An antibody Fv against a BolA/IbaG family protein

The starting design is an antibody Fv modelled on a BolA/IbaG family iron-sulfur metabolism protein from Sphingomonadales. All structures and binding effects described here are computed, and none is measured.

Target: MTVAQEMETLLKGAFAPSKLEIINDSAKHSGHSGDDGSGESHFTIVIESEHFSGVSRLNRQRKINGALGDIPGQRVHALAIKASAPDE

Starting design: VH: QVQLVQSGAEVKKPGASVKVSCKASGYTFTNDVINWVRQAPRQGLEWMGMIAPASGKARYAQKFKDRVTMTRDTSTSTVYMELSSLRSEDTAVYYCARLGGESLDDFKEYWGQGTLVTVSS VL: DIVMTQTPLSLSVTPGQPASISCRSSESLVSKYGATWLYWYLHKPGQPPQLLIYLVSNRASGVPDRFSGSGSGTDFTLKISRVEAEDVGVYYCMQSQKLPYTFGGGTKVEIK

This is the structural model for those sequences.
């Protein structure tokens, strides 16, 4: 599985999101610091879930990082997270 | 050791309601959605809905939307499924479940033991 | 809603012989990231459903290698290379591409 497929699997299992975009930004960082040449080093996650209603932005990020296990920081060098609830 | 423990079997008359509990342990209760799935003795498996314990928000299959309510109590790590206006076709074993794994290396689901609800006149 | 259609409705299999179960979805189960959201379960009376296969072809933890899944898009197959007595039960495919999650109608497997 690609890193995007792995992240999709883990995020859908945990949050059943109403919106999920996993954007591979790795090409924008080719040849720069943090580029490991894998083509899977930099991602942006846009996620919308009922799970996040009434949950602070910081706690949303903590839950998302927890669901992704060791992918942030070990498999993916940089991960930007944009988390929302449907009622926002 | 993730565990989901459900309340005991129930016998109900048509038109009544039933409320099944599912107590979670062995993980952080608010981190994952909990699903409800039922199986009638001569019918297939059927997804009823899910609840997000962090927010208390639920999503229901359209078939059950007008008769089902899912709630949670974070202080006891327990979710509830209440089905109203019971019919004989609602006789089934009702399961709570965490669908989807914590790890892709050791993919597991966690299911409650099931609760038989019998609807008879 | 995505409709899941299983065939056959039942199988009687001589012990040690192969079995094959088909599942078809009314829509593609492929996400825009290439994952295919198709699962297989075995349900035995008195037990919760047991996950056998996730994402088309991956065996869940503890599932024997005589179980294999294949397929793509809308057409999926579960194979049991050598049916054993413990494999008796009702097999279901399930999709989680879209809510509501939906199951196939089931395939009863018996030993003859």
């Amino acid at each position: 599985m690609t890193v995007a497929q792995e992240m999709e699997t883990l995020l859908k299992g945990a949050f059943a999101p109403s919106k999920l975009e996993i954007i591979n930004d790795s090409a924008k960082h080719s040849g720069h610091s943090g580029d490991d040449g894998s083509g899977e080093s930099h991602f942006t996650i846009v996620i919308e879930s009922e799970h996040f209603s009434g949950v602070s932005r910081l706690n949303r990020q903590r839950k998302i990082n927890g669901a992704l296990g060791d992918i942030p920081g070990q498999r993916v060098h940089a991960l930007a997270i944009k988390a929302s609830a449907p009622d926002e | 050791q993730v565990q989901l423990v459900q309340s005991g079997a129930e016998v109900k008359k048509p038109g009544a309601s039933v409320k099944v509990s599912c107590k979670a342990s062995g993980y952080t209760f608010t981190n994952d959605v909990i699903n409800w799935v039922r199986q009638a003795p001569r019918q297939g498996l059927e997804w009823m809905g899910m609840i997000a314990p962090a927010s208390g928000k639920a999503r229901y299959a359209q078939k059950f939307k007008d008769r089902v309510t899912m709630t949670r109590d974070t202080s006891t790590s327990t979710v509830y499924m209440e089905l109203s206006s019971l019919r004989s076709e609602d006789t089934a074993v009702y399961y709570c479940a965490r669908l989807g794994g914590e790890s892709l290396d050791d993919f597991k689901e966690y299911w409650g033991q099931g609760t038989l609800v019998t609807v008879s006149s | 809603d995505i409709v899941m259609t299983q065939t056959p409705l039942s199988l009687s299999v001589t012990p040690g012989q192969p079995a094959s179960i088909s599942c078809r979805s009314s829509e593609s189960l492929v996400s825009k990231y290439g994952a295919t959201w198709l699962y297989w379960y075995l349900h035995k009376p008195g037990q919760p459903p047991q996950l056998l296969i996730y994402l088309v072809s991956n065996r869940a933890s503890g599932v024997p290698d005589r179980f294999s899944g294949s397929g793509s898009g809308t057409d999926f197959t579960l194979k049991i290379s050598r049916v054993e007595a413990e494999d008796v039960g009702v097999y279901y495919c399930m999709q989680s591409q879209k809510l509501p999650y939906t199951f196939g109608g089931g395939t009863k497997v018996e030993i003859k």

Binder residues carry H: for the heavy chain or L: for the light, and target residues have no prefix. Numbering is sequential along each chain.

H:L104, H:F107 and L:W37 gather around T9 on the target's first helix, while L:Y33 reaches from that helix to the strand at L20 to I22. H:V33 lies against A16 and H51, the second heavy-chain loop meets E50 and H51, and H:N31 hydrogen-bonds to K63.

Upon swapping V to P at position H:33 and A to V at L:35, modelling suggests a large gain in affinity. Proline keeps the contact with H51 and trades A16 for A14, while valine rests on Q5 and E8, which alanine only grazes. Either may improve the fit, and both are carried forward in the best design so far.

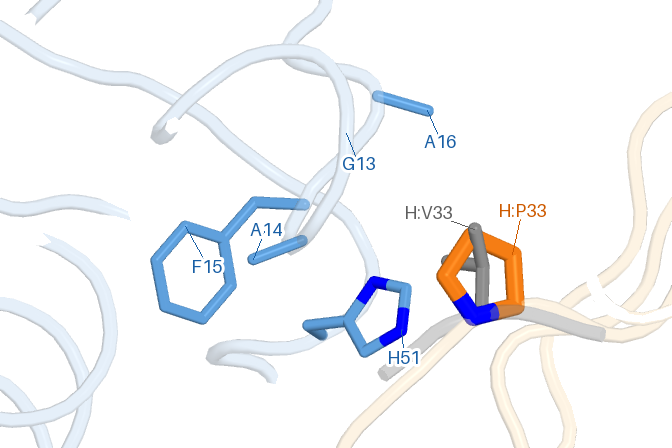
V to P at H:33 beside G13 to A16 and H51, with the old side chain gray, the new orange and target residues blue. Here and below, any dashes link polar atoms that lie close in one sampled model; the description keeps to bonds found in a majority of the models.

For the variant with L to Y at H:104 and G to A at L:34, predicted binding strength shrinks sharply. Leucine lies across E6, T9 and L10, whereas tyrosine leaves them for G69. Position L:34 skims Q5 either way, so the vacated helix surface is the likelier cause.

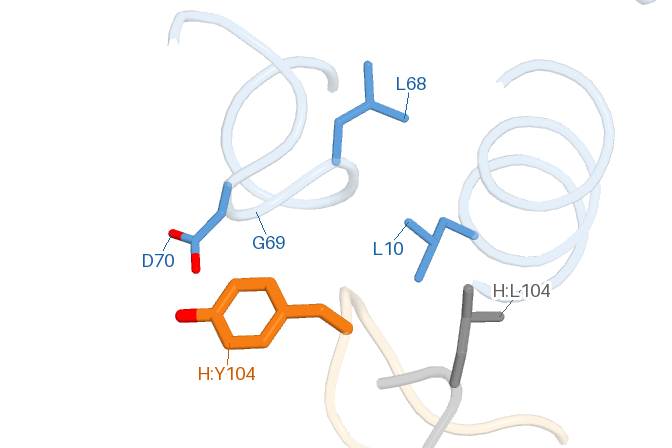
L to Y at H:104 near L10 and G69, with the old binder laid onto the new pose.

With N to I at H:31 and W to Q at L:37, the modelled interaction is greatly weakened. No reliable pose emerges, but isoleucine cannot reproduce the side-chain hydrogen bond to K63, and glutamine lacks the broad ring that covers E8, T9 and K12.

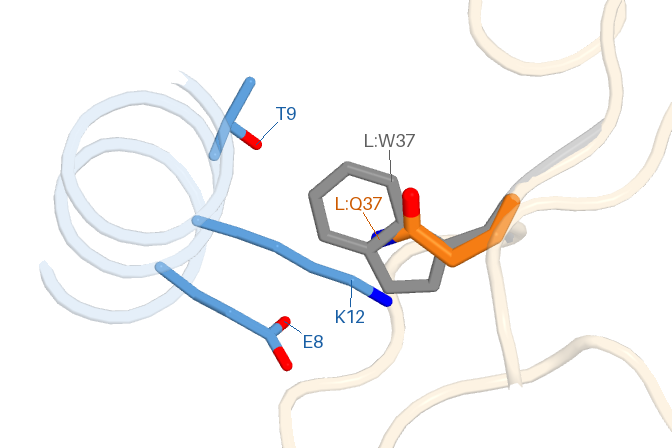
W to Q at L:37 beside E8, T9 and K12, with the variant laid onto the earlier pose.

Swapping N to Y at H:31 and R to H at H:59 is predicted to be strongly unfavorable. The arginine only brushes E50, so disturbing the asparagine's bond to K63 may matter more, although the variant's placement is too uncertain to tell.

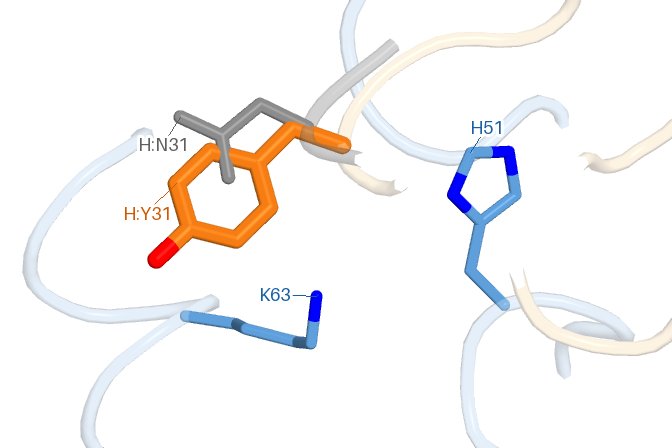
N to Y at H:31, with H51 and K63.

Modelled with the target, the variant with T to W at H:30 and P to Y at H:33 seems a much weaker binder. Tryptophan hardly reaches H51 and loses threonine's faint touch on K63. Tyrosine keeps H51 but exchanges A14 for F15 and A16, and H:S55 comes away from S53. The added bulk may unseat neighboring loops.

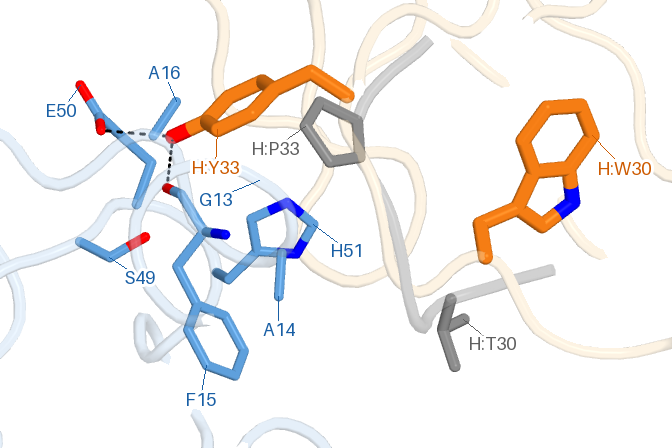
P to Y at H:33 and T to W at H:30, with G13 to A16 and S49 to H51.

Upon swapping T to Y at H:30 and K to I at L:32, modelling suggests a large loss of affinity. Threonine lightly touches H51 and K63, as lysine does L20 and E21, and neither replacement holds a contact. Removing a positive charge near E21 may contribute, but such faint contacts hardly explain the drop.

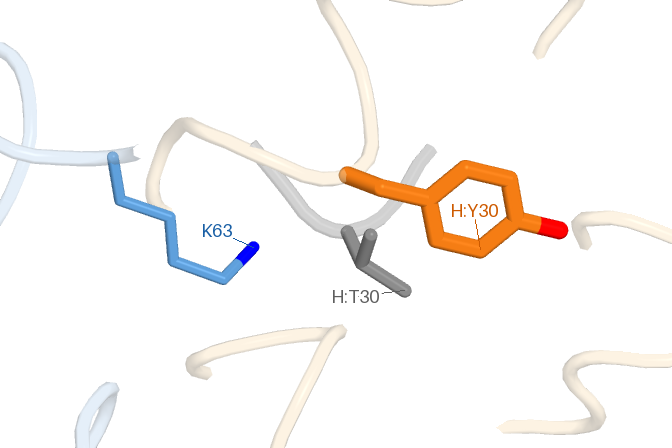
T to Y at H:30, with K63.

For A to Q at H:52 with P to L at H:53, computed binding strength falls steeply. Glutamine stays on H51 but leaves E50 to hydrogen-bond with the A14 backbone, and leucine loses proline's slight touch on H51. The binder shifts, gaining contacts at G13, H51 and the A16 backbone while parting H:N31 from K63, H:P33 from H51 and H:M50 from A16. The new contacts apparently cannot repay the old.

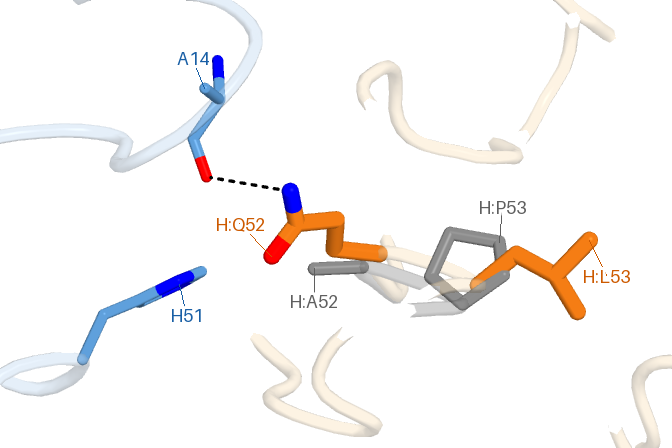
A to Q at H:52 and P to L at H:53 near A14 and H51, with the old binder laid onto the new pose.

With S to Y at L:96 and Y to F at L:101, the predicted interaction is much weaker, and the pose is unresolved. Serine binds K12 through its backbone, which a large ring might displace. The other swap removes a hydroxyl from a residue that just reaches A16.

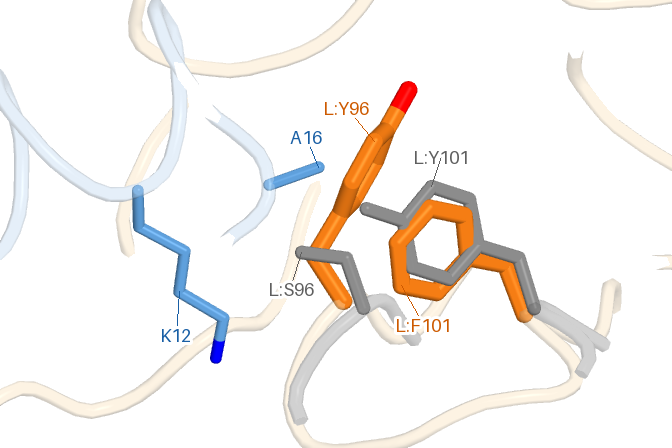
S to Y at L:96 and Y to F at L:101, with K12 and A16.

Swapping S to I at H:55 and S to T at L:31 is computed to be highly unfavorable. The serines hydrogen-bond to the E50 backbone and to E8, respectively. Isoleucine has no hydroxyl to offer, while threonine keeps one but adds a branch. Without a dependable pose, the cause stays open.

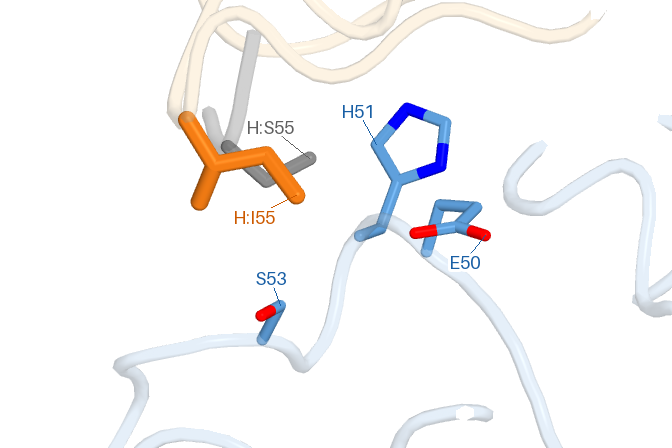
S to I at H:55, with E50, H51 and S53.

The modelled variant with L to T at L:55 and Q to E at L:97 seems a weaker binder. Threonine gives up a marginal contact with T9, while glutamate keeps the backbone bond to K12. Elsewhere H:F107 gains T9 and L:V35 loses E8. Extra negative charge may suit this glutamate-bearing helix poorly.

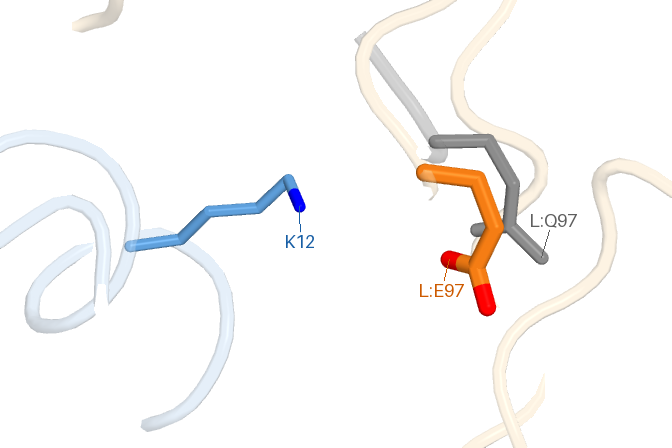
Q to E at L:97, with K12.

Upon swapping K to Y at H:57 and L to I at H:99, modelling suggests that the binder loses much affinity. Tyrosine leans on E50 as lysine does, isoleucine drops a glancing contact with G13, and H:R59 gains a salt bridge to E50. These contacts leave the result unexplained, though lysine's charge may count.

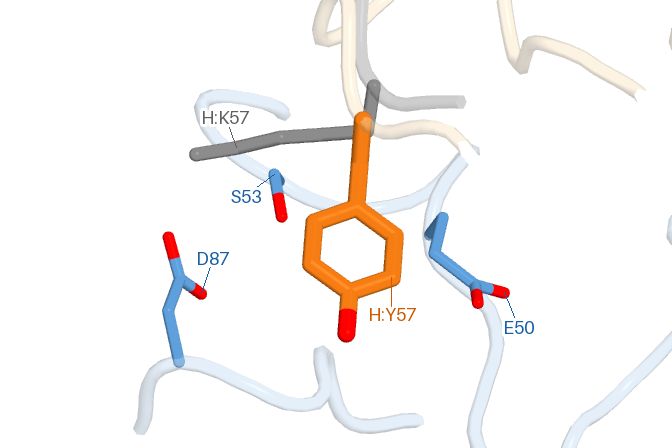
K to Y at H:57, with E50, S53 and D87.

For D to Y at H:32 with S to F at L:31, predicted binding strength grows. Tyrosine settles on A14, which aspartate scarcely reaches. Phenylalanine exchanges serine's hydrogen bond to E8 for packing against E8 and K12, plausibly along their hydrocarbon stems. H:T30 also gains a hydrogen bond to K63, H:S55 meets H51 and H:R59 meets E50. The credit cannot be divided, and both swaps join the best design so far.

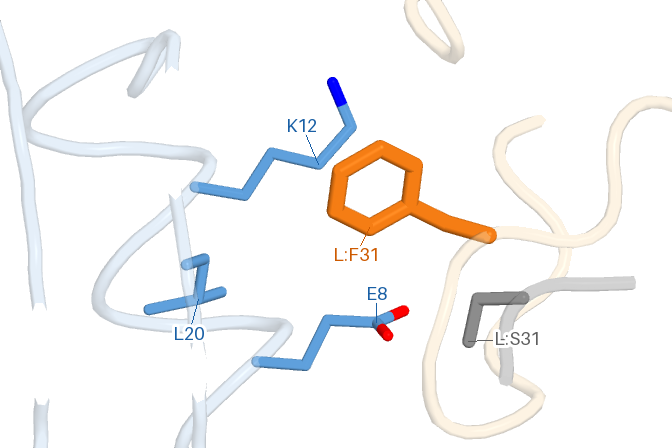
S to F at L:31, with E8, K12 and L20.

With A to F at H:52 and Q to L at L:97, the modelled interaction is roughly preserved. Phenylalanine extends from H51 to A16 and E50, and leucine retains the backbone bond to K12. Salt bridges form from H:K57 to D87 and L:K32 to E21, but backbone bonds from L:K32 to E8 and L:S96 to K12 disappear. Gains and losses seem to cancel, and neither swap is kept.

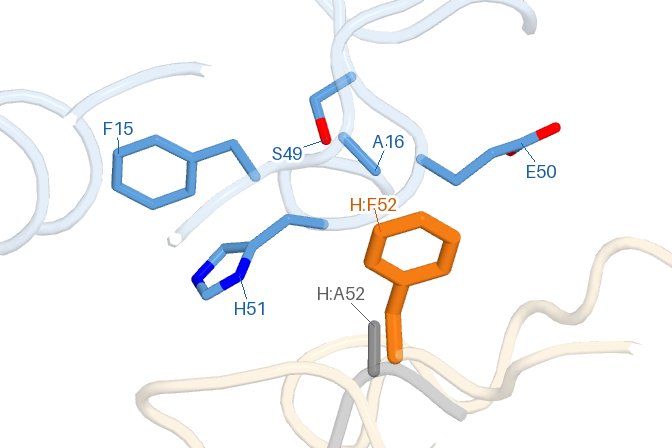
A to F at H:52, with A16, E50 and H51.

Swapping L to F at H:104 and Y to P at L:101 is predicted to be very unfavorable and yields no trustworthy pose. A rigid ring may fit E6, T9 and L10 less well than leucine, and proline could distort the light-chain loop near A16.

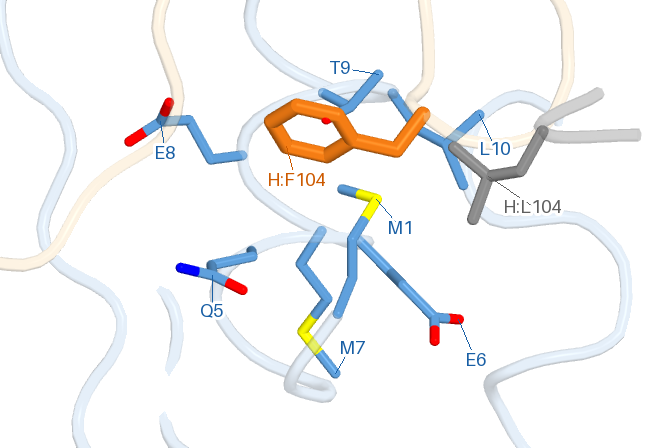
L to F at H:104 near M1 and Q5 to L10, with the variant laid onto the earlier pose.

In the modelled complex, the variant with E to P at H:102 and W to F at L:37 seems about as good a binder. Proline, like glutamate, only skirts L10 and A67. Phenylalanine still covers E8, T9 and K12 without tryptophan's hydrogen bond to E8, suggesting that the aromatic face matters more. These swaps are not carried forward.

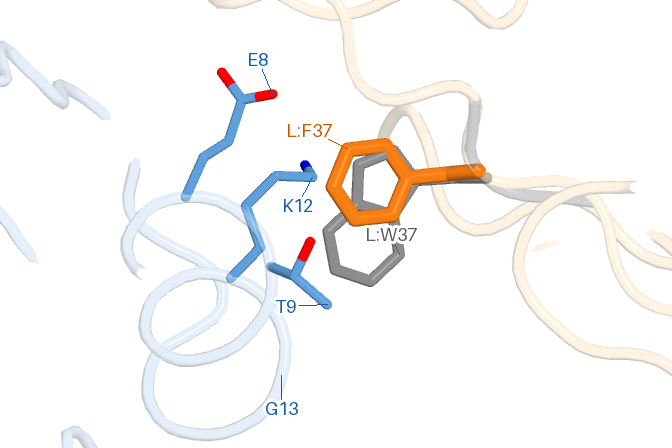
W to F at L:37, with E8, T9, K12 and G13.

Upon swapping P to Q at H:33 and W to T at L:37, modelling suggests a steep loss of affinity. Glutamine only hovers over A14, H51 and their neighbors, where proline sits closely, and threonine keeps K12 but abandons E8 and T9. New polar contacts from L:K32 and L:Y33 to E21 apparently cannot replace this packing.

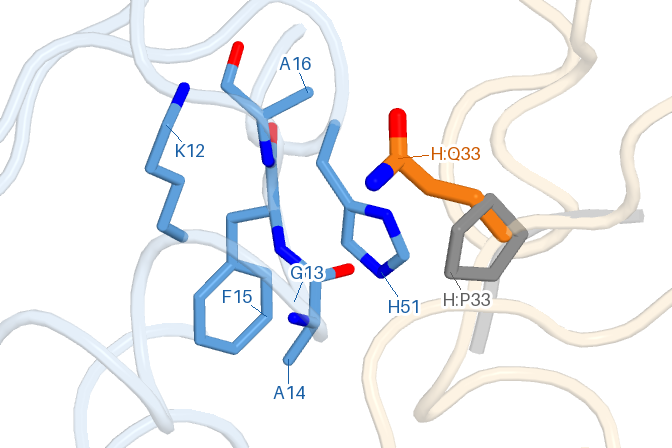
P to Q at H:33, with K12 to A16 and H51.

The best design overall combines H:Y32, H:P33, L:F31 and L:V35. It is predicted to bind far better than the start, with a confidently modelled interface.

Final design: VH: QVQLVQSGAEVKKPGASVKVSCKASGYTFTNYPINWVRQAPRQGLEWMGMIAPASGKARYAQKFKDRVTMTRDTSTSTVYMELSSLRSEDTAVYYCARLGGESLDDFKEYWGQGTLVTVSS VL: DIVMTQTPLSLSVTPGQPASISCRSSESLVFKYGVTWLYWYLHKPGQPPQLLIYLVSNRASGVPDRFSGSGSGTDFTLKISRVEAEDVGVYYCMQSQKLPYTFGGGTKVEIK

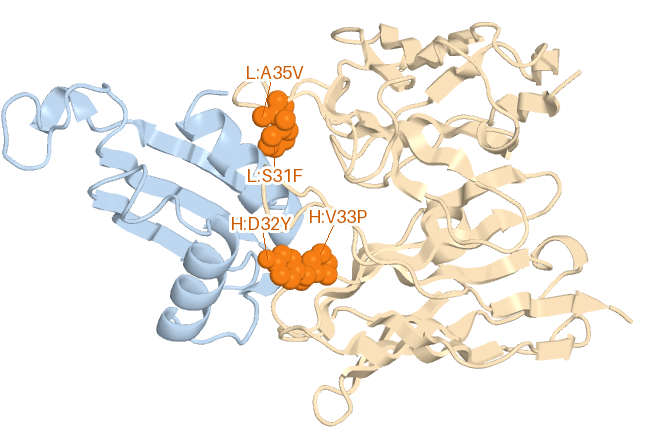
The final complex, with the target pale blue, the binder pale orange and side chains that differ from the start as orange spheres.

The predictions favor nonpolar cover along the target's first helix, even over its charged residues: aromatic rings at L:31 and L:37, valine at L:35 and leucine at H:104. Near A14 and H51 they favor tyrosine at H:32 beside a compact proline at H:33. Hydrogen bonds surround this packing, from the small polar H:T30 and H:N31 to K63, from H:S55 to the E50 backbone, from L:Y33 to the strand, and from the backbones of L:96 and L:97 to K12.

The predictions disfavor variants with rings at H:30, H:33, H:57, H:104 or L:96, greasy replacements at H:31 or H:55, or smaller polar residues at L:37. Because every swap comes paired with another, each of these single-position preferences remains an inference.